Nanobody variants against a Polaribacter PLAT domain-containing protein

The target is a PLAT domain-containing protein from Polaribacter: MKLKIIFLVSLLAFLGCSETTETTLELCNECVIIDNNLYNKTATTGYNISNAVLNGDLLTVNIAASGCDGNSWSATLVDANLILESNPTQRNIKINFVNKEACLAVWSKDFTFNISHLKESNTTILLNLYGWDSQIQY

The starting nanobody, numbered sequentially along its chain, is: QVQLQESGGGLVQAGGSLRLSCAVSGIDFSSSWMYWYRQAPGKQRELVAIILSNGRPAYADSAKGRFTISRDNTKNTVYLQMDNLKPEDTAVYYCNAVRRKYDYWGQGTQVTVSS

Here is the predicted structure of the unmutated complex.
Amino acid sequence: MKLKIIFLVSLLAFLGCSETTETTLELCNECVIIDNNLYNKTATTGYNISNAVLNGDLLTVNIAASGCDGNSWSATLVDANLILESNPTQRNIKINFVNKEACLAVWSKDFTFNISHLKESNTTILLNLYGWDSQIQY
Amino acid sequence: QVQLQESGGGLVQAGGSLRLSCAVSGIDFSSSWMYWYRQAPGKQRELVAIILSNGRPAYADSAKGRFTISRDNTKNTVYLQMDNLKPEDTAVYYCNAVRRKYDYWGQGTQVTVSS
């Protein structure tokens, strides 16, 4: 009889782990965070990058995902805090995307990030946006 | 199915060299960005080097001047030449392939550098 109770507890543990470990960290929308640990923990599933355009210090990224209208979406640009050695030097960036909408329609939305803090000199750098297929010259 | 298979790891004395390989199948390798990461026991996984689809490489500070990333698109293989190895280079080394909608990871290969 105790083995059957252990099996039931195992099933409940699966459901409990799914519920108790699901904490979405709400970060600032359209901000830039330089944090290696956050970069490494940031998932890249659940959205696609449709476009990325830099104008001055403003990087605009078009994000496509399933949702209801995209109005509650939040996106943070996360930099890995690594200056990659090359000529020009390179930096790795990634989108932390928060989507709590449960509908299945596909939407897209622009998010604009001020990336001025990624550059400490007037020297050109290259940005590697994870999930995008072109480097961004800044 | 997509497979990334690392090889070339092993035990080497400090100051020695190893060449890691990562053979890739099941994707269009020539369009992928290729990464080498490493993870020492009890530490976070860290980037070592990247090589883009156009062949442009970049290196973390820990790898600069000692490691060289390269790719051979005819063999669907990315390499990491590691020279002047140090005990702090001891880690599991992972190959990672990234495309617009995908990222894929290998199982890793152990590199151990004895003092």
């Amino acid at each position: 009889m105790k083995l059957k109770i252990i099996f039931l507890v195992s099933l409940l543990a699966f459901l409990g782990c799914s519920e108790t470990t699901e904490t979405t960290l709400e970060l600032c929308n359209e901000c830039v965070i330089i944090d290696n640990n956050l970069y490494n923990k940031t998932a890249t599933t659940g959205y696609n990058i449709s476009n990325a355009v830099l104008n001055g210090d403003l990087l605009t990224v078009n994000i496509a995902a399933s949702g209801c209208d995209g109005n509650s979406w939040s996106a943070t640009l996360v930099d890995a805090n690594l200056i990659l050695e090359s000529n020009p030097t390179q930096r790795n960036i990634k989108i932390n995307f928060v989507n709590k909408e449960a509908c299945l329609a596909v939407w897209s939305k622009d998010f604009t990030f001020n990336i001025s803090h990624l550059k400490e000199s007037n020297t050109t750098i290259l940005l590697n946006l994870y999930g995008w297929d072109s480097q961004i010259q800044y | 199915q997509v497979q990334l298979q690392e090889s070339g790891g092993g035990l080497v004395q400090a100051g020695g060299s190893l060449r890691l390989s990562c053979a890739v199948s099941g994707i269009d390798f020539s369009s992928s960005w290729m990464y080498w990461y490493r993870q020492a026991p009890g530490k976070q996984r860290e980037l070592v080097a990247i090589i883009l689809s156009n062949g442009r490489p970049a290196y973390a500070d820990s790898a600069k001047g000692r490691f060289t990333i390269s790719r051979d698109n005819t063999k669907n293989t990315v390499y990491l030449q590691m020279d002047n190895l140090k005990p702090e280079d001891t880690a599991v080394y992972y190959c990672n392939a990234v495309r617009r909608k995908y990222d894929y990871w290998g199982q890793g290969t152990q590199v151990t550098v004895s003092s």

All structures and changes in binding here come from computation rather than measurement.

Variant 1. Problem: What is the expected binding outcome of Trp33Gln and Tyr35Asn in the binder's CDR1, together with Tyr59Thr in CDR2 and Arg99Lys in CDR3? Solution: Probably diminished binding compared with the reference, the best design so far, which for now is the start. Neither has a reliable placement on the target, so contacts cannot explain the loss.

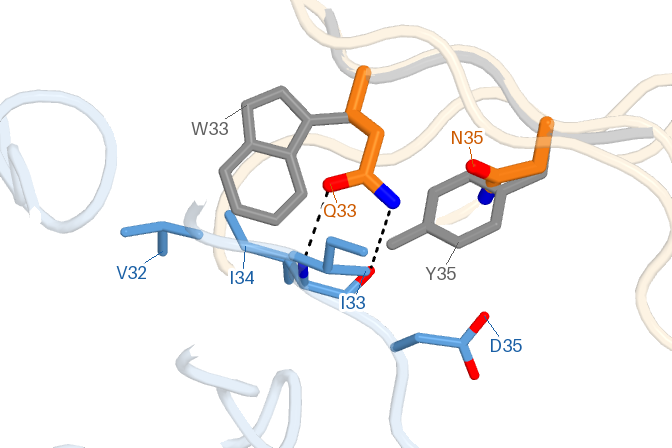
Trp33Gln and Tyr35Asn near target Val32 to Asp35, with the old binder laid onto the new pose, old side chains gray, new ones orange and target residues blue. Throughout, dashed lines are the polar contacts of just the one model drawn; the discussion ignores those that don't recur across predictions.

Variant 2. Problem: Does binding survive Val98Phe in CDR3 intact? Solution: No, it is predicted to weaken. An aromatic ring replaces a compact branched side chain, but both poses are too uncertain to show why this hurts.

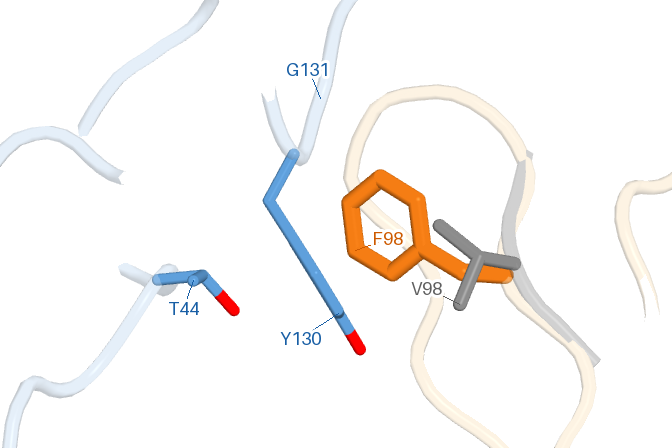
Val98Phe with target Thr44, Tyr130 and Gly131.

Variant 3. Problem: Should we expect Trp33Val to boost binding? Solution: No, expect a decline. Valine offers far less surface than tryptophan, though without a dependable pose we cannot name a lost contact.

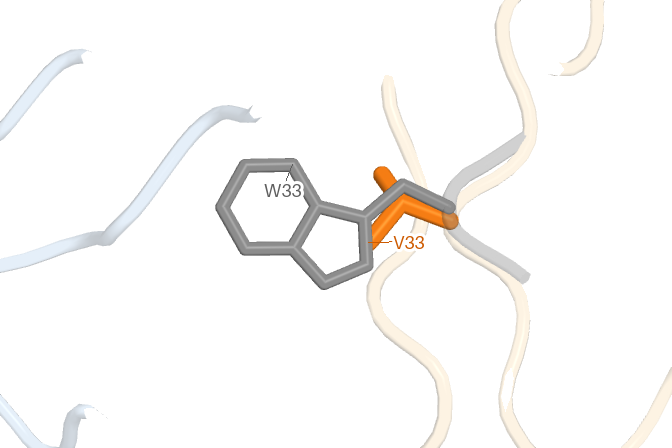
Trp33Val, with the old binder laid onto the new pose and no target residue near enough to draw.

Variant 4. Problem: What should happen to binding with Tyr35Gly, Leu52Ala and Arg56Lys in CDR2, and Asn96Gly in CDR3? Solution: It probably diminishes. All four side chains shrink, the placement remains uncertain, and no single replacement can be blamed.

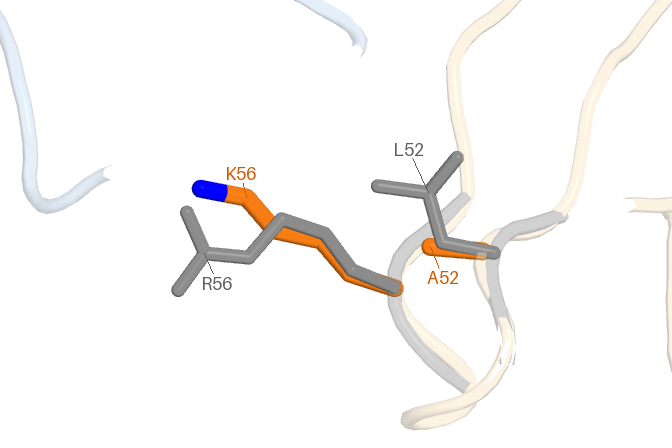
Arg56Lys and Leu52Ala, with the old binder laid onto the new pose and no target residue in drawing range.

Variant 5. Problem: Does binding come through Arg56Tyr unharmed? Solution: No, it likely weakens. A neutral ring replaces a flexible positive side chain, with no trustworthy contacts to interpret. The start remains the reference.

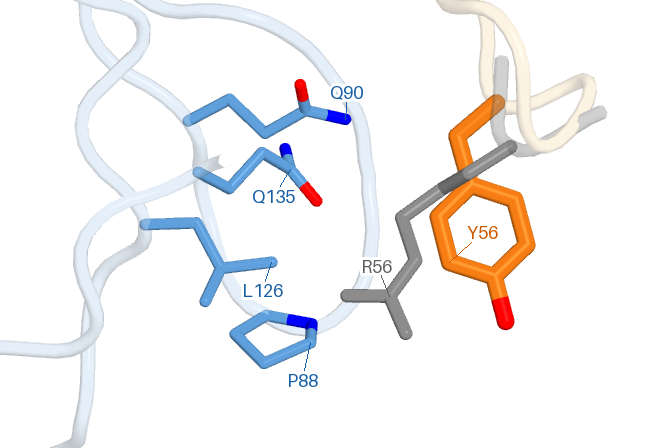
Arg56Tyr with target Pro88, Gln90, Leu126 and Gln135.

Variant 6. Problem: Should we expect Asp103Glu in CDR3 to boost binding? Solution: Yes, a boost is likely. The binder now adopts a credible pose, in which Glu103 hydrogen-bonds to target Tyr130. Glutamate keeps the charge and adds one methylene, which plausibly lets the carboxylate reach the tyrosine. This variant becomes the reference.

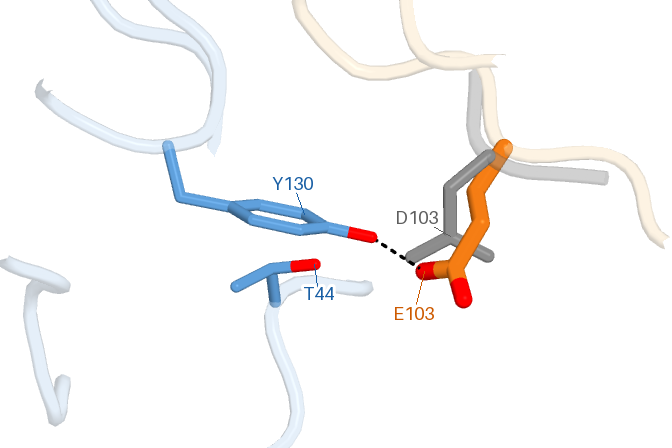
Asp103Glu with target Thr44 and Tyr130.

Variant 7. Problem: What is the expected binding outcome of Val98Tyr? Solution: Probably greatly diminished binding. Val98 rests against target Tyr130 in the reference, whereas the variant has no settled pose. Since phenylalanine also fared worse here, the space may be too tight for an aromatic ring.

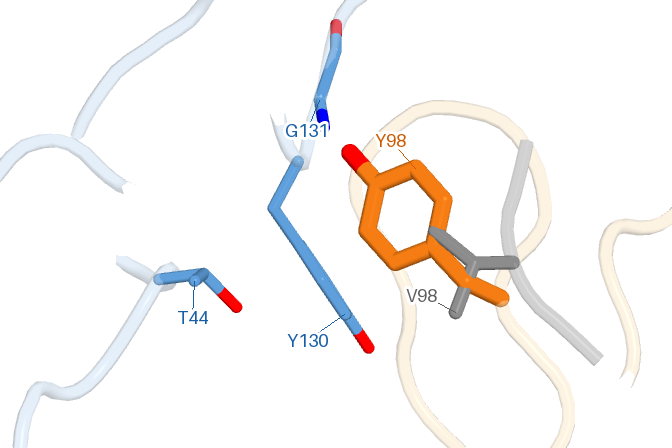
Val98Tyr with target Thr44, Tyr130 and Gly131.

Variant 8. Problem: Does binding survive Tyr35Gly on its own? Solution: No, it is predicted to weaken sharply. The binder's Tyr35 only grazes target Tyr130, yet with glycine the pose becomes unreliable. So light a contact hardly explains the loss; perhaps the ring also supports neighbouring binder side chains.

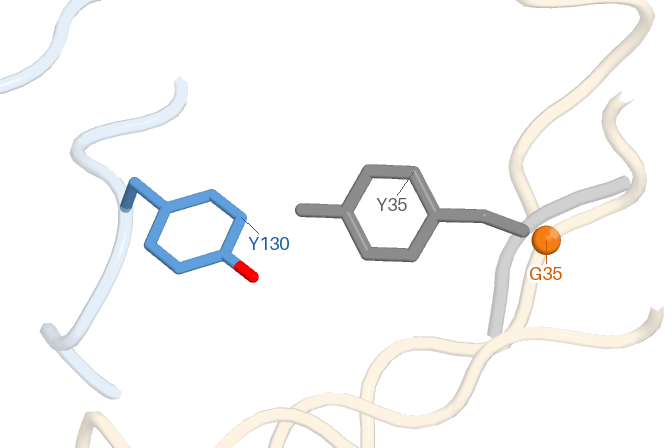
Tyr35Gly with target Tyr130, the variant laid onto the earlier design's pose.

Variant 9. Problem: Should we expect Ile50Leu in CDR2 to strengthen binding? Solution: Yes, a gain is likely. Isoleucine brushes target Leu84, Asn92 and Asn128; leucine keeps these light contacts and also reaches Gln90. Moving the branch point may improve the fit, although the contacts change little. Leu50 joins Glu103 in the reference.

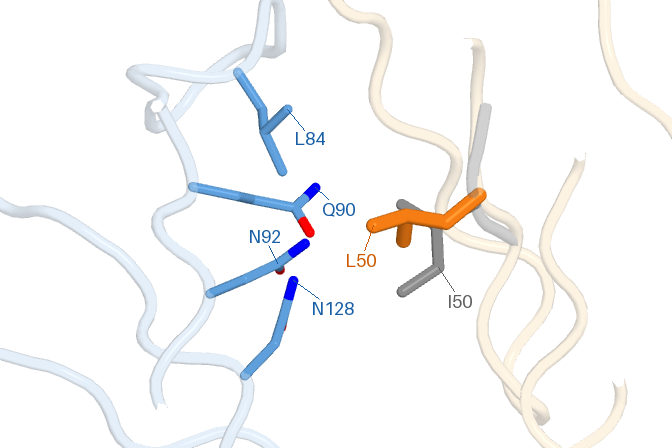
Ile50Leu with target Leu84, Gln90, Asn92 and Asn128.

Variant 10. Problem: How is binding expected to respond to Glu103Leu? Solution: It probably falls steeply. Glu103 both hydrogen-bonds to and lies against target Tyr130. Leucine's side chain cannot form that bond, and no convincing pose remains. Taken with aspartate's showing, this suggests that the position needs both reach and a polar tip.

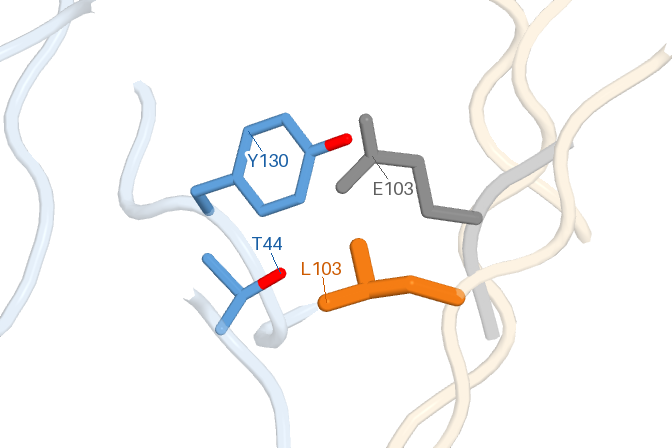
Glu103Leu with target Thr44 and Tyr130.

Variant 11. Problem: Does binding survive Pro57Ala in CDR2 intact? Solution: Yes, and it is predicted to improve. Both residues hydrogen-bond through their backbone to target Gln90, so the contacts do not account for the gain. Removing proline's ring may let the backbone relax. Ala57 is carried forward.

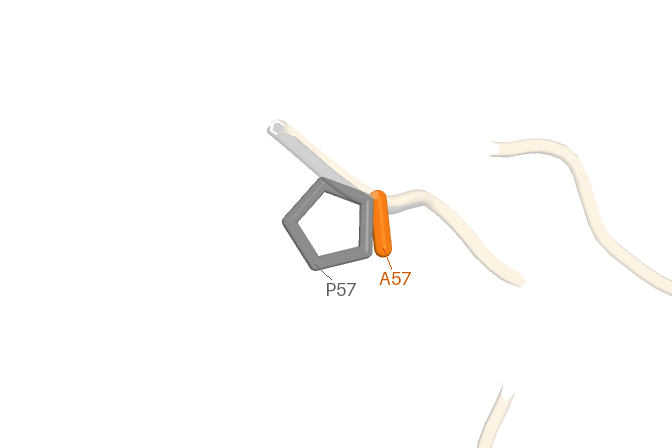
Pro57Ala, with no target residue close enough to draw.

Variant 12. Problem: Should we expect Trp33His to boost binding? Solution: No, expect a large decline. Trp33 lies against target Asn128, Asp133 and Ser134, and with histidine the placement becomes doubtful. As valine also lost ground, the broad indole face probably covers this patch in a way smaller side chains cannot.

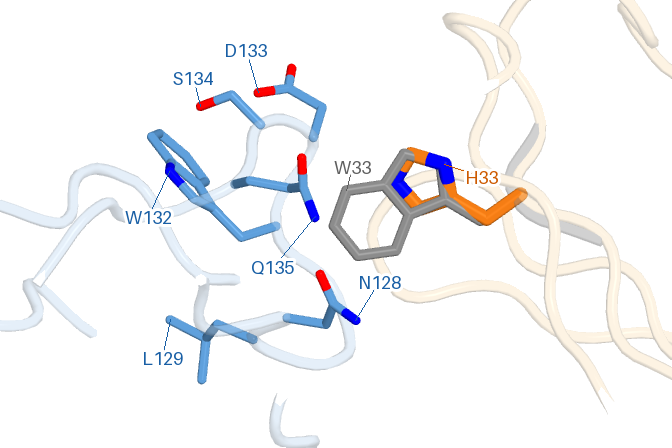
Trp33His with target Asn128, Leu129 and Trp132 to Gln135, the variant laid onto the earlier design's pose.

Variant 13. Problem: What is the expected binding outcome of Leu50Ile and Ala58Gly in CDR2 with Asn96His and Arg100Gly in CDR3? Solution: Probably improved binding. His96 hydrogen-bonds to target Tyr130, where asparagine had no lasting contact, and framework Gln44 gains a hydrogen bond to target Asn37. Elsewhere, contacts thin out. Leu50, by now packed against target Leu84, reverts to a lightly touching isoleucine. Ala58 sat against target Leu84 and Gln90, while glycine only skims them, along with Glu85 and Ser86. Arg100 gives up a salt bridge to target Asp133, packing with Trp132 and a hydrogen bond to the Ile49 backbone, leaving glycine just brushing Gly131. The new bonds may outweigh these losses, but no replacement can be credited alone. All four enter the reference.

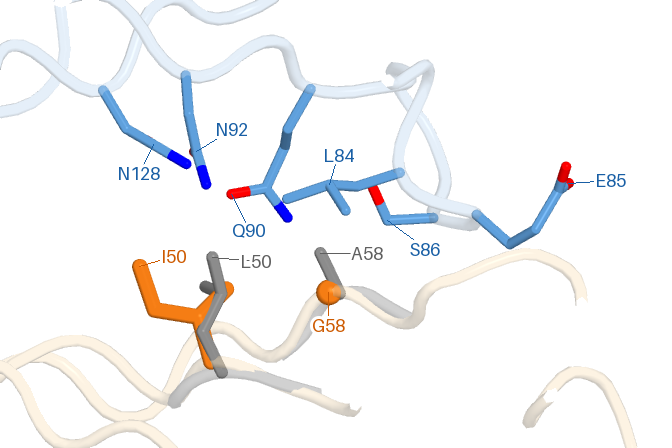
Ala58Gly and Leu50Ile with target Leu84, Glu85, Ser86, Gln90, Asn92 and Asn128.

Variant 14. Problem: Does binding withstand Ala57Leu? Solution: No, it is predicted to weaken greatly. The backbone hydrogen bond to target Gln90 persists. The binder even gains packing of Arg56 against target Gln90 and Glu103 against Tyr130, plus a bond from the Gly100 backbone to Asp133. These contacts leave the decline unexplained, though alanine's advantage over both proline and leucine hints that a small side chain suits this spot.

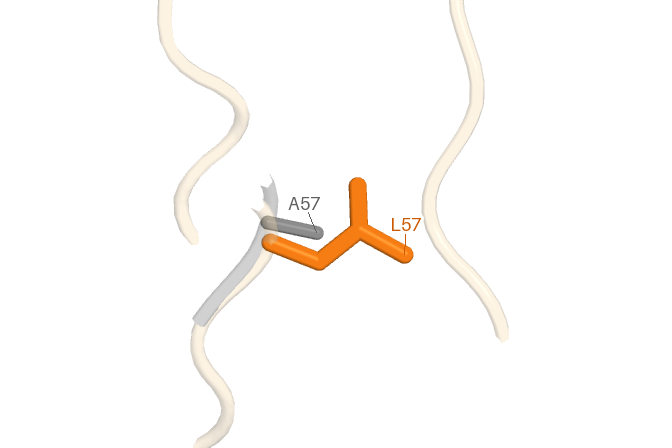
Ala57Leu, with no target residue near enough to be shown.

Variant 15. Problem: Should we expect Arg56Tyr, Gly58Ser, Tyr59Arg and Val98Asn together to boost binding? Solution: No, expect a steep decline. In the reference, Arg56 lies against target Leu126 and hydrogen-bonds to Gln135, Gly58 skims the Leu84 region, Tyr59 pairs backbone to backbone with Glu85, and Val98 meets Tyr130. The variant has no reliable pose. Arg56Tyr was unfavorable alone and may contribute, but the four effects cannot be separated.

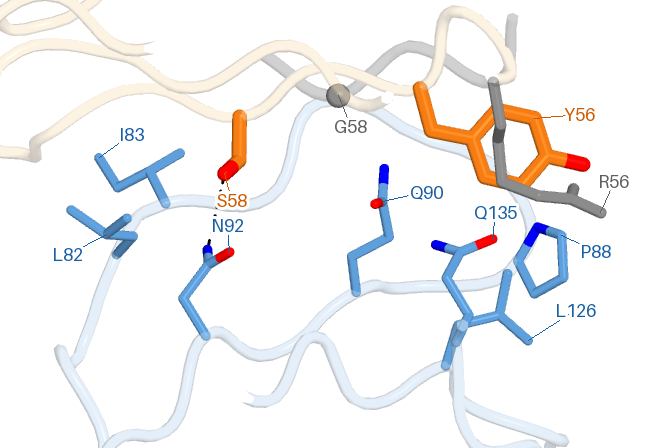
Arg56Tyr and Gly58Ser with target Leu82, Ile83, Pro88, Gln90, Asn92, Leu126 and Gln135.

The best design is variant 13, predicted to bind far better than the start and with a confidently modelled interface. It carries Pro57Ala, Ala58Gly, Asn96His, Arg100Gly and Asp103Glu.

Its sequence is: QVQLQESGGGLVQAGGSLRLSCAVSGIDFSSSWMYWYRQAPGKQRELVAIILSNGRAGYADSAKGRFTISRDNTKNTVYLQMDNLKPEDTAVYYCHAVRGKYEYWGQGTQVTVSS

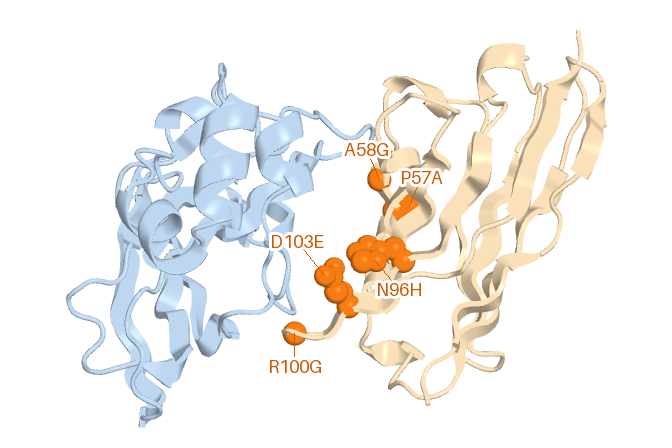
The final complex, with the target pale blue, the binder pale orange and side chains that differ from the start as orange spheres.

What does this target want from a binder? The predictions favor surrounding target Tyr130 with a compact hydrophobic Val98 and hydrogen-bonding partners: a long, polar Glu103 and, with less direct support, His96. They also favor aromatic bulk in CDR1, with Trp33 covering target Asn128, Asp133 and Ser134, and Tyr35 retained.

In CDR2, they favor a small Ala57 and a long, polar Arg56 reaching target Leu126 and Gln135, while the backbone at 57 and 59 bonds to target Gln90 and Glu85. Isoleucine and leucine both appear workable at 50. Binder Leu47 adds hydrophobic packing against target Leu82 and Leu84, and Leu52 rests on Gln135. Binder Asp61 sits near the like-charged target Glu85, a possible liability that remains untested.

The predictions argue against aromatic rings at 98, aspartate or leucine at 103, smaller side chains at 33 or 35, tyrosine at 56 and leucine at 57.